# Reading the mutations of an antibody Fv against GemA

The target was regulatory protein GemA from Sphingobacteriaceae: MARTYTTIFAICKAHQLDYKDVVREYTGGETDSLRSLTDYQVENLEARLKALSKGDFKPKPGDAQRKKFISLAGKMRWGTTTLQIVKALDNWCLKQKYRKKLNDLNEAELNVLLTVFEAKVYSQYLSGIHK

The starting Fv, with each chain numbered sequentially: VH: EVQLEQSGAELMKPGASVKISCKATGYSFPLQAIEWIKQRPGHSLEWIGEIGIYTGVAYYNEKVKGKVTFTADASSNTAYMQLSSLTSEDSAVYYCARGFSGFDYWGQGTTLTVSS VL: DIELTQSPATLSVTPGDSVSLSCRASQSVNKNLHWYQQKSHESPRLLIKYASTRESGIPSRFSGSGSGTDFTLSINSVETEDFGVYFCQQRYTLLATFGGGTKLDIK

Predicted starting complex, target first:
């Protein structure tokens, strides 16, 4: 096999990341499939994951919550690309009590809103017979 | 909504260096890059390269080797492009952009004029 | 480097006309070909990605076709707001490249 995904899988597993979410983020929502990437795109993704895993990068407070929002909204098909999903999430967040876009909310605000989102939006989606 | 805000126009002398900034607002995509594009008056667009704001991973067009240096500041969501040893050939509008393959978000452009 | 050749360089039309703009690649880019509009004093605006997929908010009078080396942007019934320069761009390789542009002028 001339190309493998072993390093990408290892980094994802070590950081408890779903590799499909990683590919979806990398491609701006265009695909979640490693097989859809060209050789140079796989090499670039690997280089970026290695850079993040070396420990010099510190995620902003709340980034885990933002990723959870995007994952849940994606599952509910709020968009076909990550940018569309973020736009829909921004619209929803602006209607909540802090009146801020997803990236403008601090970690405490994100925890509060994520709890509301899971309890009232995602749970209702899951309980619907169409899901 | 994602927006890319660039620093203002620059008037520079030959031989100087300049640093152009591109601040991303909205959601950050740690595994994506900021793309840099040059457009000289009456010419097409030329890709200069890219840098990941959080990763620091950068790739350059071979034609700009030694001319251009990318840096980034993750805490401010800002990418920087430094141009060194300026000549009149560096006079152009410089754009930052975002996108995986097609570039769907563009900054407003930074006009650089190099004149004696 | 993958070279993109656009033709014609300038296209003069009356509003209501339908037009086709050509982009030819020096080697296959599969469907990794995108179209932009740039009006005077503005940043480029993505119209069509991956040869034929219209971006959100782009009027249906814009359409794209092609694969491999030969690509076409079509504008059905040109409106006054459509005048400007159109670029094709590929990213089949890391090194993105742009065509020289087609200027769409009012006749």
């Amino acid at each position: 096999m001339a190309r493998t995904y072993t390093t990408i899988f290892a980094i994802c597993k070590a950081h408890q990341l779903d590799y499909k979410d990683v590919v979806r983020e990398y491609t701006g929502g265009e695909t979640d499939s490693l097989r859809s990437l060209t050789d140079y795109q796989v090499e670039n993704l690997e280089a970026r994951l290695k850079a993040l895993s070396k420990g010099d990068f510190k995620p902003k407070p709340g980034d885990a919550q933002r990723k959870k929002f995007i994952s849940l909204a994606g599952k509910m098909r709020w968009g076909t690309t990550t940018l569309q999903i973020v736009k829909a999430l921004d619209n929803w967040c602006l209607k909540q009590k802090y009146r801020k876009k997803l990236n403008d909310l601090n970690e405490a605000e994100l925890n509060v809103l994520l709890t509301v989102f899971e309890a009232k939006v995602y749970s209702q989606y899951l309980s619907g017979i169409h899901k | 909504e994602v927006q890319l805000e660039q620093s203002g126009a620059e008037l520079m002398k030959p031989g100087a260096s300049v640093k152009i900034s591109c601040k991303a607002t909205g959601y950050s995509f740690p595994l994506q890059a900021i793309e840099w594009i040059k457009q000289r008056p009456g010419h097409s667009l030329e890709w200069i390269g890219e840098i990941g704001i959080y990763t620091g991973v950068a790739y350059y067009n071979e034609k700009v080797k030694g001319k251009v240096t990318f840096t980034a500041d993750a805490s401010s969501n800002t990418a920087y492009m430094q141009l060194s040893s300026l000549t009149s050939e560096d006079s152009a509008v410089y754009y930052c952009a975002r996108g995986f393959s097609g570039f769907d978000y563009w900054g407003q452009g930074t006009t650089l004029t190099v004149s004696s | 480097d993958i070279e993109l050749t656009q033709s014609p360089a300038t296209l003069s039309v009356t509003p209501g006309d339908s037009v086709s703009l050509s982009c030819r690649a020096s080697q296959s880019v599969n469907k990794n070909l995108h179209w932009y509009q740039q009006k005077s004093h503005e940043s480029p605006r993505l119209l069509i990605k991956y040869a034929s997929t219209r971006e959100s908010g782009i009027p249906s009078r814009f359409s794209g076709s092609g694969s491999g080396t030969d690509f076409t942007l079509s504008i059905n019934s040109v409106e006054t707001e459509d005048f400007g320069v159109y670029f094709c761009q590929q990213r089949y390789t890391l090194l993105a490249t742009f065509g020289g542009g087609t200027k769409l002028d009012i006749k």

All structures and binding outcomes here were computed by a prediction model, and none was measured.

## 1. Heavy positions 33 and 59

By the model's reckoning, the variant with A to N at heavy position 33 and Y to T at heavy position 59 bound far more weakly than the starting design, which stayed the reference. Heavy A33 had only grazed target R48, while heavy Y59 had lain against target N44 and hydrogen-bonded to it. Threonine may have been too short to do the same, but the variant could not be placed reliably enough to tell.

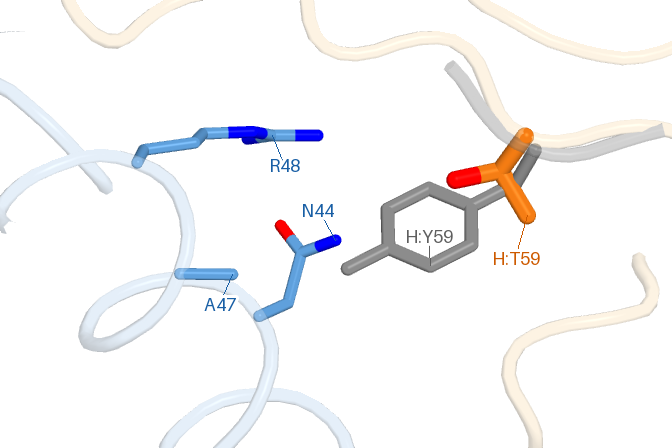
Y to T at heavy position 59 near target N44, A47 and R48, with the old side chain gray, the new one orange and the target's residues blue. The close-ups each come from a single predicted structure, whose polar contacts are dashed; the description keeps to bonds found in a majority of the models.

## 2. Heavy position 33 and light position 94

Next came A to R at heavy position 33 with L to Q at light position 94: predicted to be far looser than the reference. No dependable complex emerged. Arginine may have crowded and repelled target R48, and glutamine may have replaced leucine poorly against target Y40.

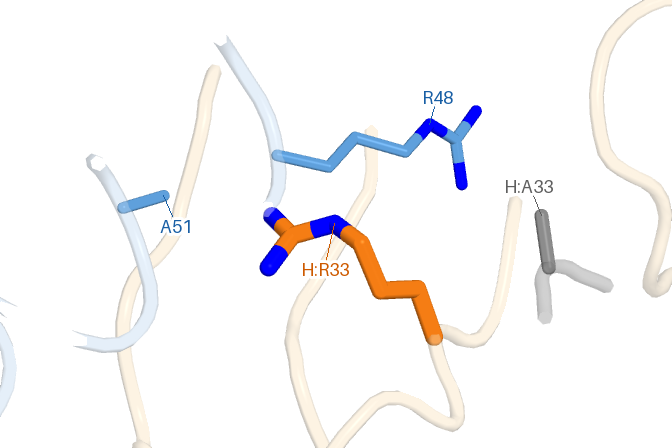
A to R at heavy position 33, with target R48 and A51.

## 3. Light positions 50 and 94

Where Y to R at light position 50 and L to I at light position 94 were made, predicted affinity was roughly preserved. Light R50 formed a salt bridge with target E30, plausibly a fair trade for tyrosine's hydrogen bond and packing. Light I94 rested on target Y40 as leucine had. Neither mutation was kept.

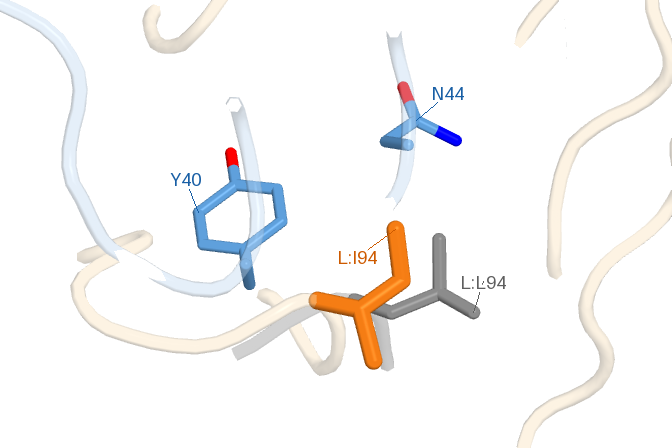
L to I at light position 94, with target Y40 and N44.

## 4. Heavy positions 32 and 100

Engineered into the reference, Q to Y at heavy position 32 and F to R at heavy position 100 loosened modelled binding, and the Fv docked differently. Heavy Y32 touched target G28, whereas glutamine had hydrogen-bonded to the backbone of target E25. Heavy R100 exchanged packing on target Y26, T27, E30 and Q41 for a salt bridge with E30, apparently too little to offset the combined changes.

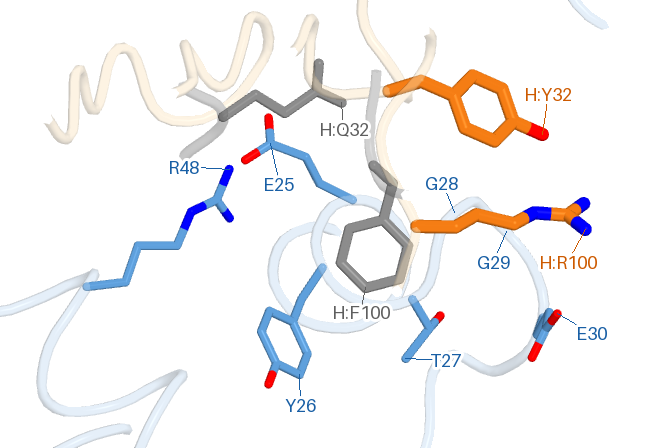
F to R at heavy position 100 and Q to Y at heavy position 32, with target E25 through E30 and R48.

## 5. Heavy position 100 and light position 91

The model rated the variant with F to L at heavy position 100 and R to K at light position 91 about level with the reference, which stood. Heavy L100 still covered target Y26, T27 and Q41, suggesting that a ring was optional. Light K91 hydrogen-bonded to target Y40 in place of the earlier backbone bond. Heavy L31 lost its backbone bonds to target E25 and R48, perhaps balanced by heavy T55 bonding to R48 and heavy Q32 meeting target Y26.

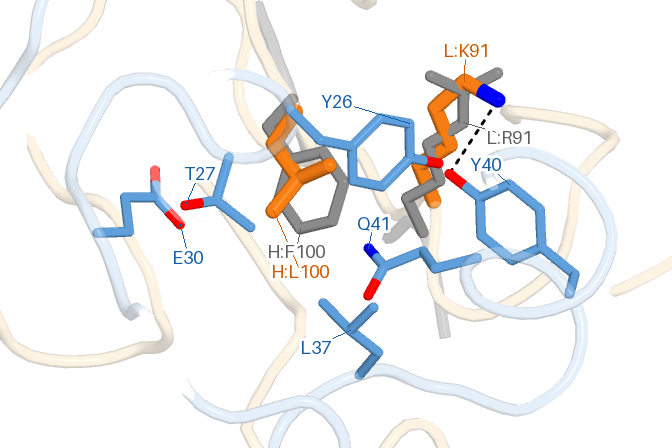
F to L at heavy position 100 and R to K at light position 91, with target Y26, T27, Y40 and Q41.

## 6. Heavy positions 54 and 105

For Y to R at heavy position 54 with Y to N at heavy position 105, the prediction was far looser binding, with no trustworthy placement. The tyrosines had leaned on target F57 and L83, respectively. Charged or small polar side chains probably suited those greasy partners less well.

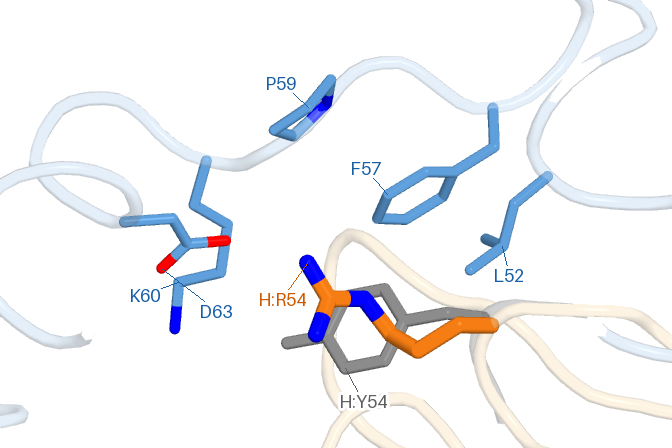
Y to R at heavy position 54, overlaid on the earlier design's pose, with target L52, F57 and K60.

## 7. Heavy positions 30, 59 and 105 and light position 91

With P to H at heavy position 30, Y to Q at heavy 59, Y to I at heavy 105 and R to V at light 91, computed affinity fell steeply. In that order, the original residues had brushed target E25, hydrogen-bonded to N44, packed against L83 and made a backbone bond to Y40. The new complex was too uncertain to single out a cause.

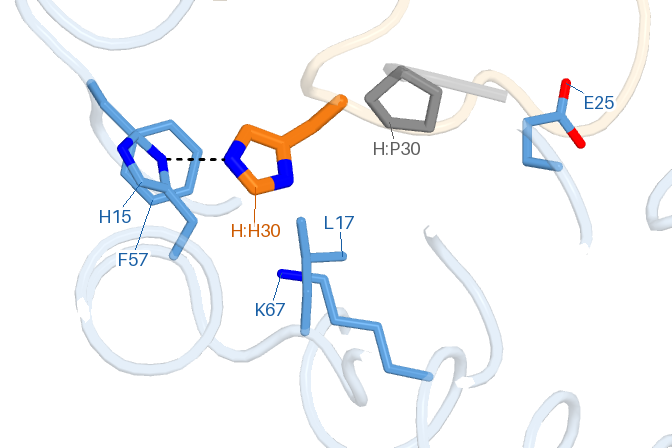
P to H at heavy position 30, with target H15, L17, E25, F57 and K67.

## 8. Heavy position 55 and light position 94

Built into the reference, T to D at heavy position 55 and L to H at light position 94 tightened predicted binding, and this variant became the reference. Heavy D55 kept threonine's packing on target R48 and L52 and added a salt bridge to R48, while light H94 stayed on target Y40. The Fv shifted, giving heavy V57 a backbone bond to target R48 and taking heavy F29 off target T82. Pairing charges without sacrificing packing was a plausible explanation, though neither mutation was tried alone.

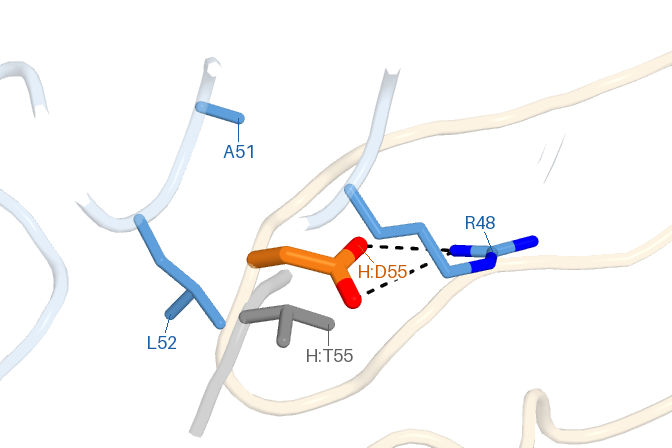
T to D at heavy position 55, with target R48, A51 and L52.

## 9. Heavy positions 29 and 100

By the model's estimate, the variant with F to Y at heavy position 29 and F to S at heavy position 100 bound about as well as the reference, and it was not kept. Heavy Y29 retained target E25 and touched T82 instead of G28. Heavy S100 packed only on target T27, but hydrogen-bonded to E30 and made backbone bonds to Y40 and Q41. Polar contacts seemingly compensated for the missing ring.

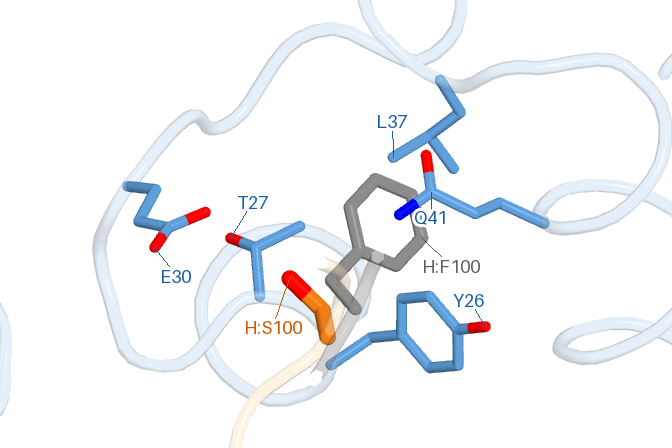
F to S at heavy position 100, with target Y26, T27, E30 and Q41.

## 10. Heavy positions 29, 30 and 101 and light position 92

Next came F to S at heavy position 29, P to L at heavy 30, S to N at heavy 101 and Y to E at light 92: predicted to be tighter, and all carried forward. In a shifted pose, heavy S29 and the backbone of heavy L30 hydrogen-bonded to target E25, where their predecessors had only packed. Proline lacks a backbone NH, so replacing it may have supplied a donor. Heavy N101 bonded to target Q41, whereas serine had no steady partner, and light E92 remained peripheral. The gain belonged to the set as a whole.

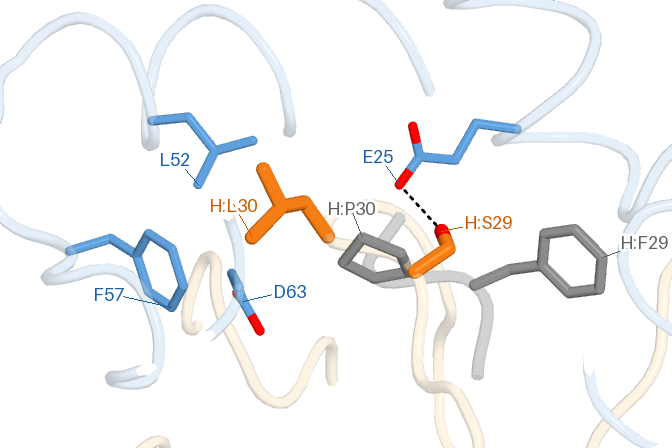
F to S at heavy position 29 and P to L at heavy position 30 near target E25, L52 and F57, with the old binder overlaid on the new pose.

## 11. Heavy positions 54 and 98

Where Y to I at heavy position 54 and R to D at heavy position 98 were made, modelled affinity climbed, giving a new reference. Heavy I54 settled against target L52, a natural aliphatic partner that tyrosine had by then only skimmed. As the Fv shifted, heavy L31 and Q32 gained backbone bonds to target R48, while heavy E50 lost its salt bridge there and its hydrogen bond to target N44. Heavy position 98 had no steady target contact before or after, so any contribution was presumably indirect.

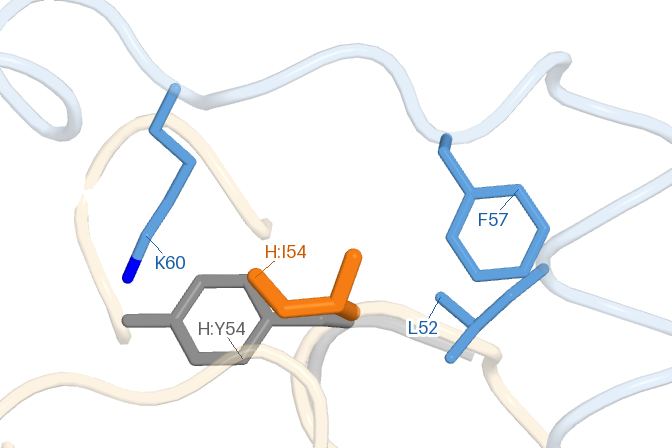
Y to I at heavy position 54, with target L52, F57 and K60.

## 12. Heavy positions 28 and 54

Introduced into the reference, S to Y at heavy position 28 and I to F at heavy position 54 greatly loosened predicted binding. Heavy Y28 traded serine's hydrogen bond to target K60 for packing on K60 and D63 and a bond to D63. Heavy F54 met target F57 instead of L52. The Fv moved, and although heavy E50 regained its partners, heavy L31 lost its hold on target Y26 and R48. The added bulk may have pulled the binder out of a better seat.

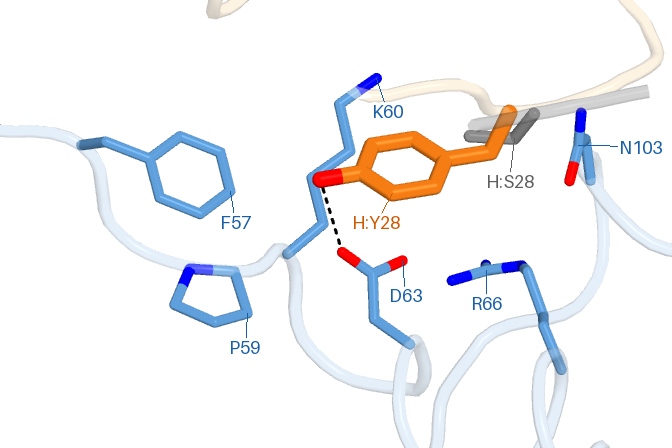
S to Y at heavy position 28, with target F57, K60 and D63.

## 13. Heavy position 50 and light position 92

The model judged the variant with E to Q at heavy position 50 and E to L at light position 92 a far weaker binder than the reference. Heavy Q50 hydrogen-bonded to target Y40 and N44, where glutamate had hardly reached N44, and light position 92 stayed marginal. However, the pose shifted, separating heavy L31 from target V22 and E25, and heavy I54 from target L52. That lost packing probably outweighed the new bonds.

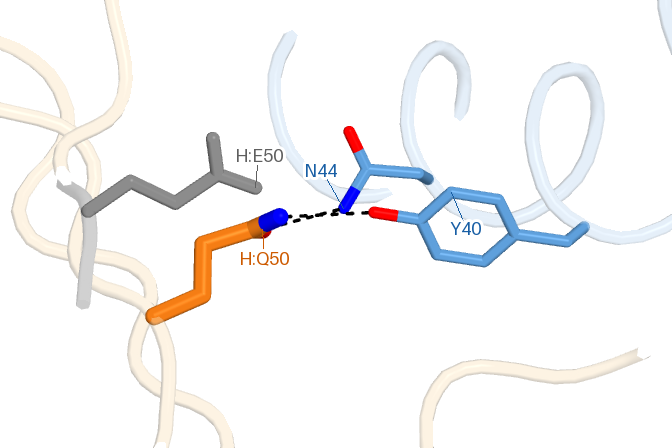
E to Q at heavy position 50, with target Y40 and N44.

## 14. Heavy positions 27, 28, 31 and 57

For the heavy mutations Y to L at position 27, S to T at 28, L to R at 31 and V to P at 57, the prediction was far looser binding, without a credible pose. Heavy L31 had nestled among target V22, E25, Y26, L45 and R48, a partly hydrophobic site likely to resist arginine. The other mutations also put contacts at risk: heavy Y27 with target T82 and V86, heavy S28 with target K60, and heavy V57 with target A47 and R48.

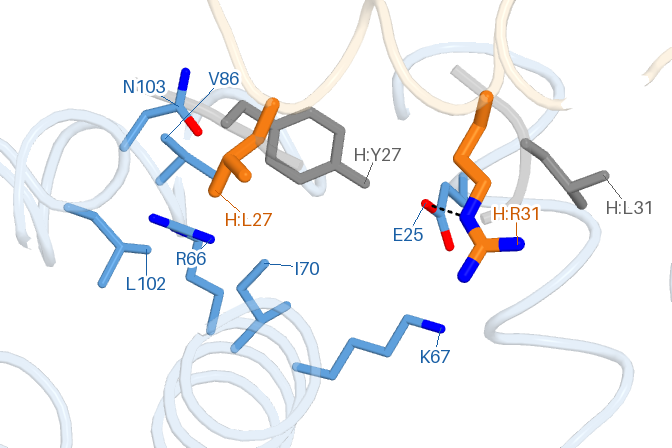
L to R at heavy position 31 and Y to L at heavy position 27, with target E25, R66, I70 and V86.

## 15. Heavy positions 54 and 100

With I to E at heavy position 54 and F to Y at heavy position 100, expected affinity dropped below the reference. Heavy E54 left target L52 for salt bridges with target K87 and K101. Heavy Y100 kept phenylalanine's contacts, adding target L37 and a hydrogen bond to target Q41. Losing the hydrophobic contact at heavy position 54 seemed the likelier cost, though it was not isolated.

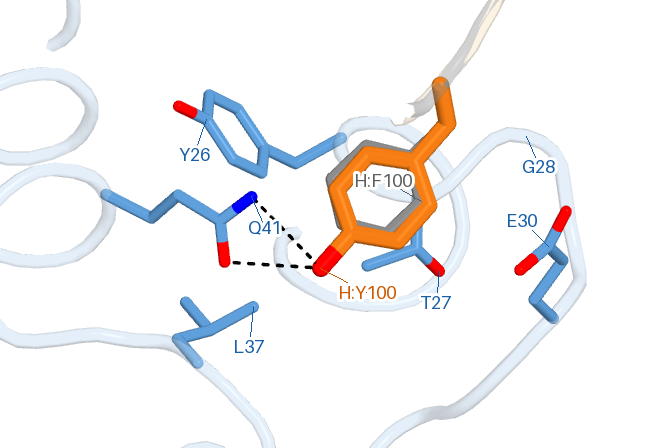
F to Y at heavy position 100 near target Y26, E30, L37 and Q41, with the old binder overlaid on the new pose.

## What the predictions favored

Variant 11 was the best overall, with a confidently modelled interface and far stronger predicted binding than the start. It combined the mutations of variants 8, 10 and 11: VH: EVQLEQSGAELMKPGASVKISCKATGYSSLLQAIEWIKQRPGHSLEWIGEIGIIDGVAYYNEKVKGKVTFTADASSNTAYMQLSSLTSEDSAVYYCADGFNGFDYWGQGTTLTVSS VL: DIELTQSPATLSVTPGDSVSLSCRASQSVNKNLHWYQQKSHESPRLLIKYASTRESGIPSRFSGSGSGTDFTLSINSVETEDFGVYFCQQRETHLATFGGGTKLDIK

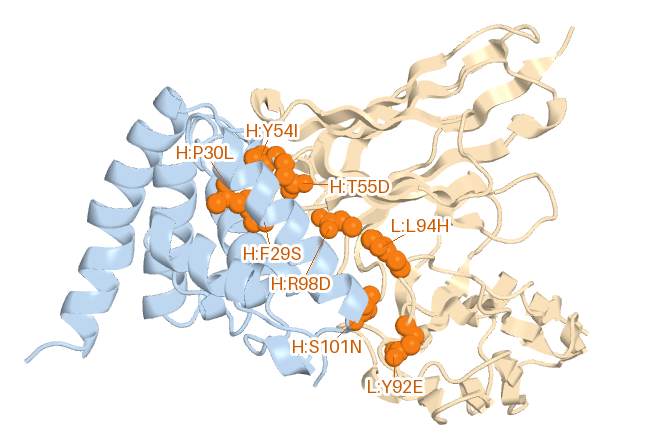
The whole final complex, with the target pale blue, the binder pale orange and side chains that differ from the start as orange spheres.

The predictions favored a binder seated around target R48. That meant leucine at heavy 31 packed among target V22, Y26 and L45, backbone bonds from heavy 31 and 32 to R48, aspartate at heavy 55 to pair with its charge, and aliphatic residues at heavy 54 and 57 against target L52 and A47.

Around that center, they favored small polar residues at heavy 28, 29 and 101, facing target K60, E25 and Q41, and retained tyrosines at heavy 27 and 105 against target V86 and L83. Heavy 100 accepted F, L or S, light 50 engaged target E30 with Y or R, and light 94 covered target Y40 with L, I or H.

The changes to avoid, each seen only alongside other mutations, included enlarging heavy A33, replacing heavy Y59 or Y105, putting arginine at heavy 31 or 100, and placing a charge or phenylalanine at heavy 54. New hydrogen bonds and salt bridges did not rescue predicted binding when heavy L31 or I54 lost its packing.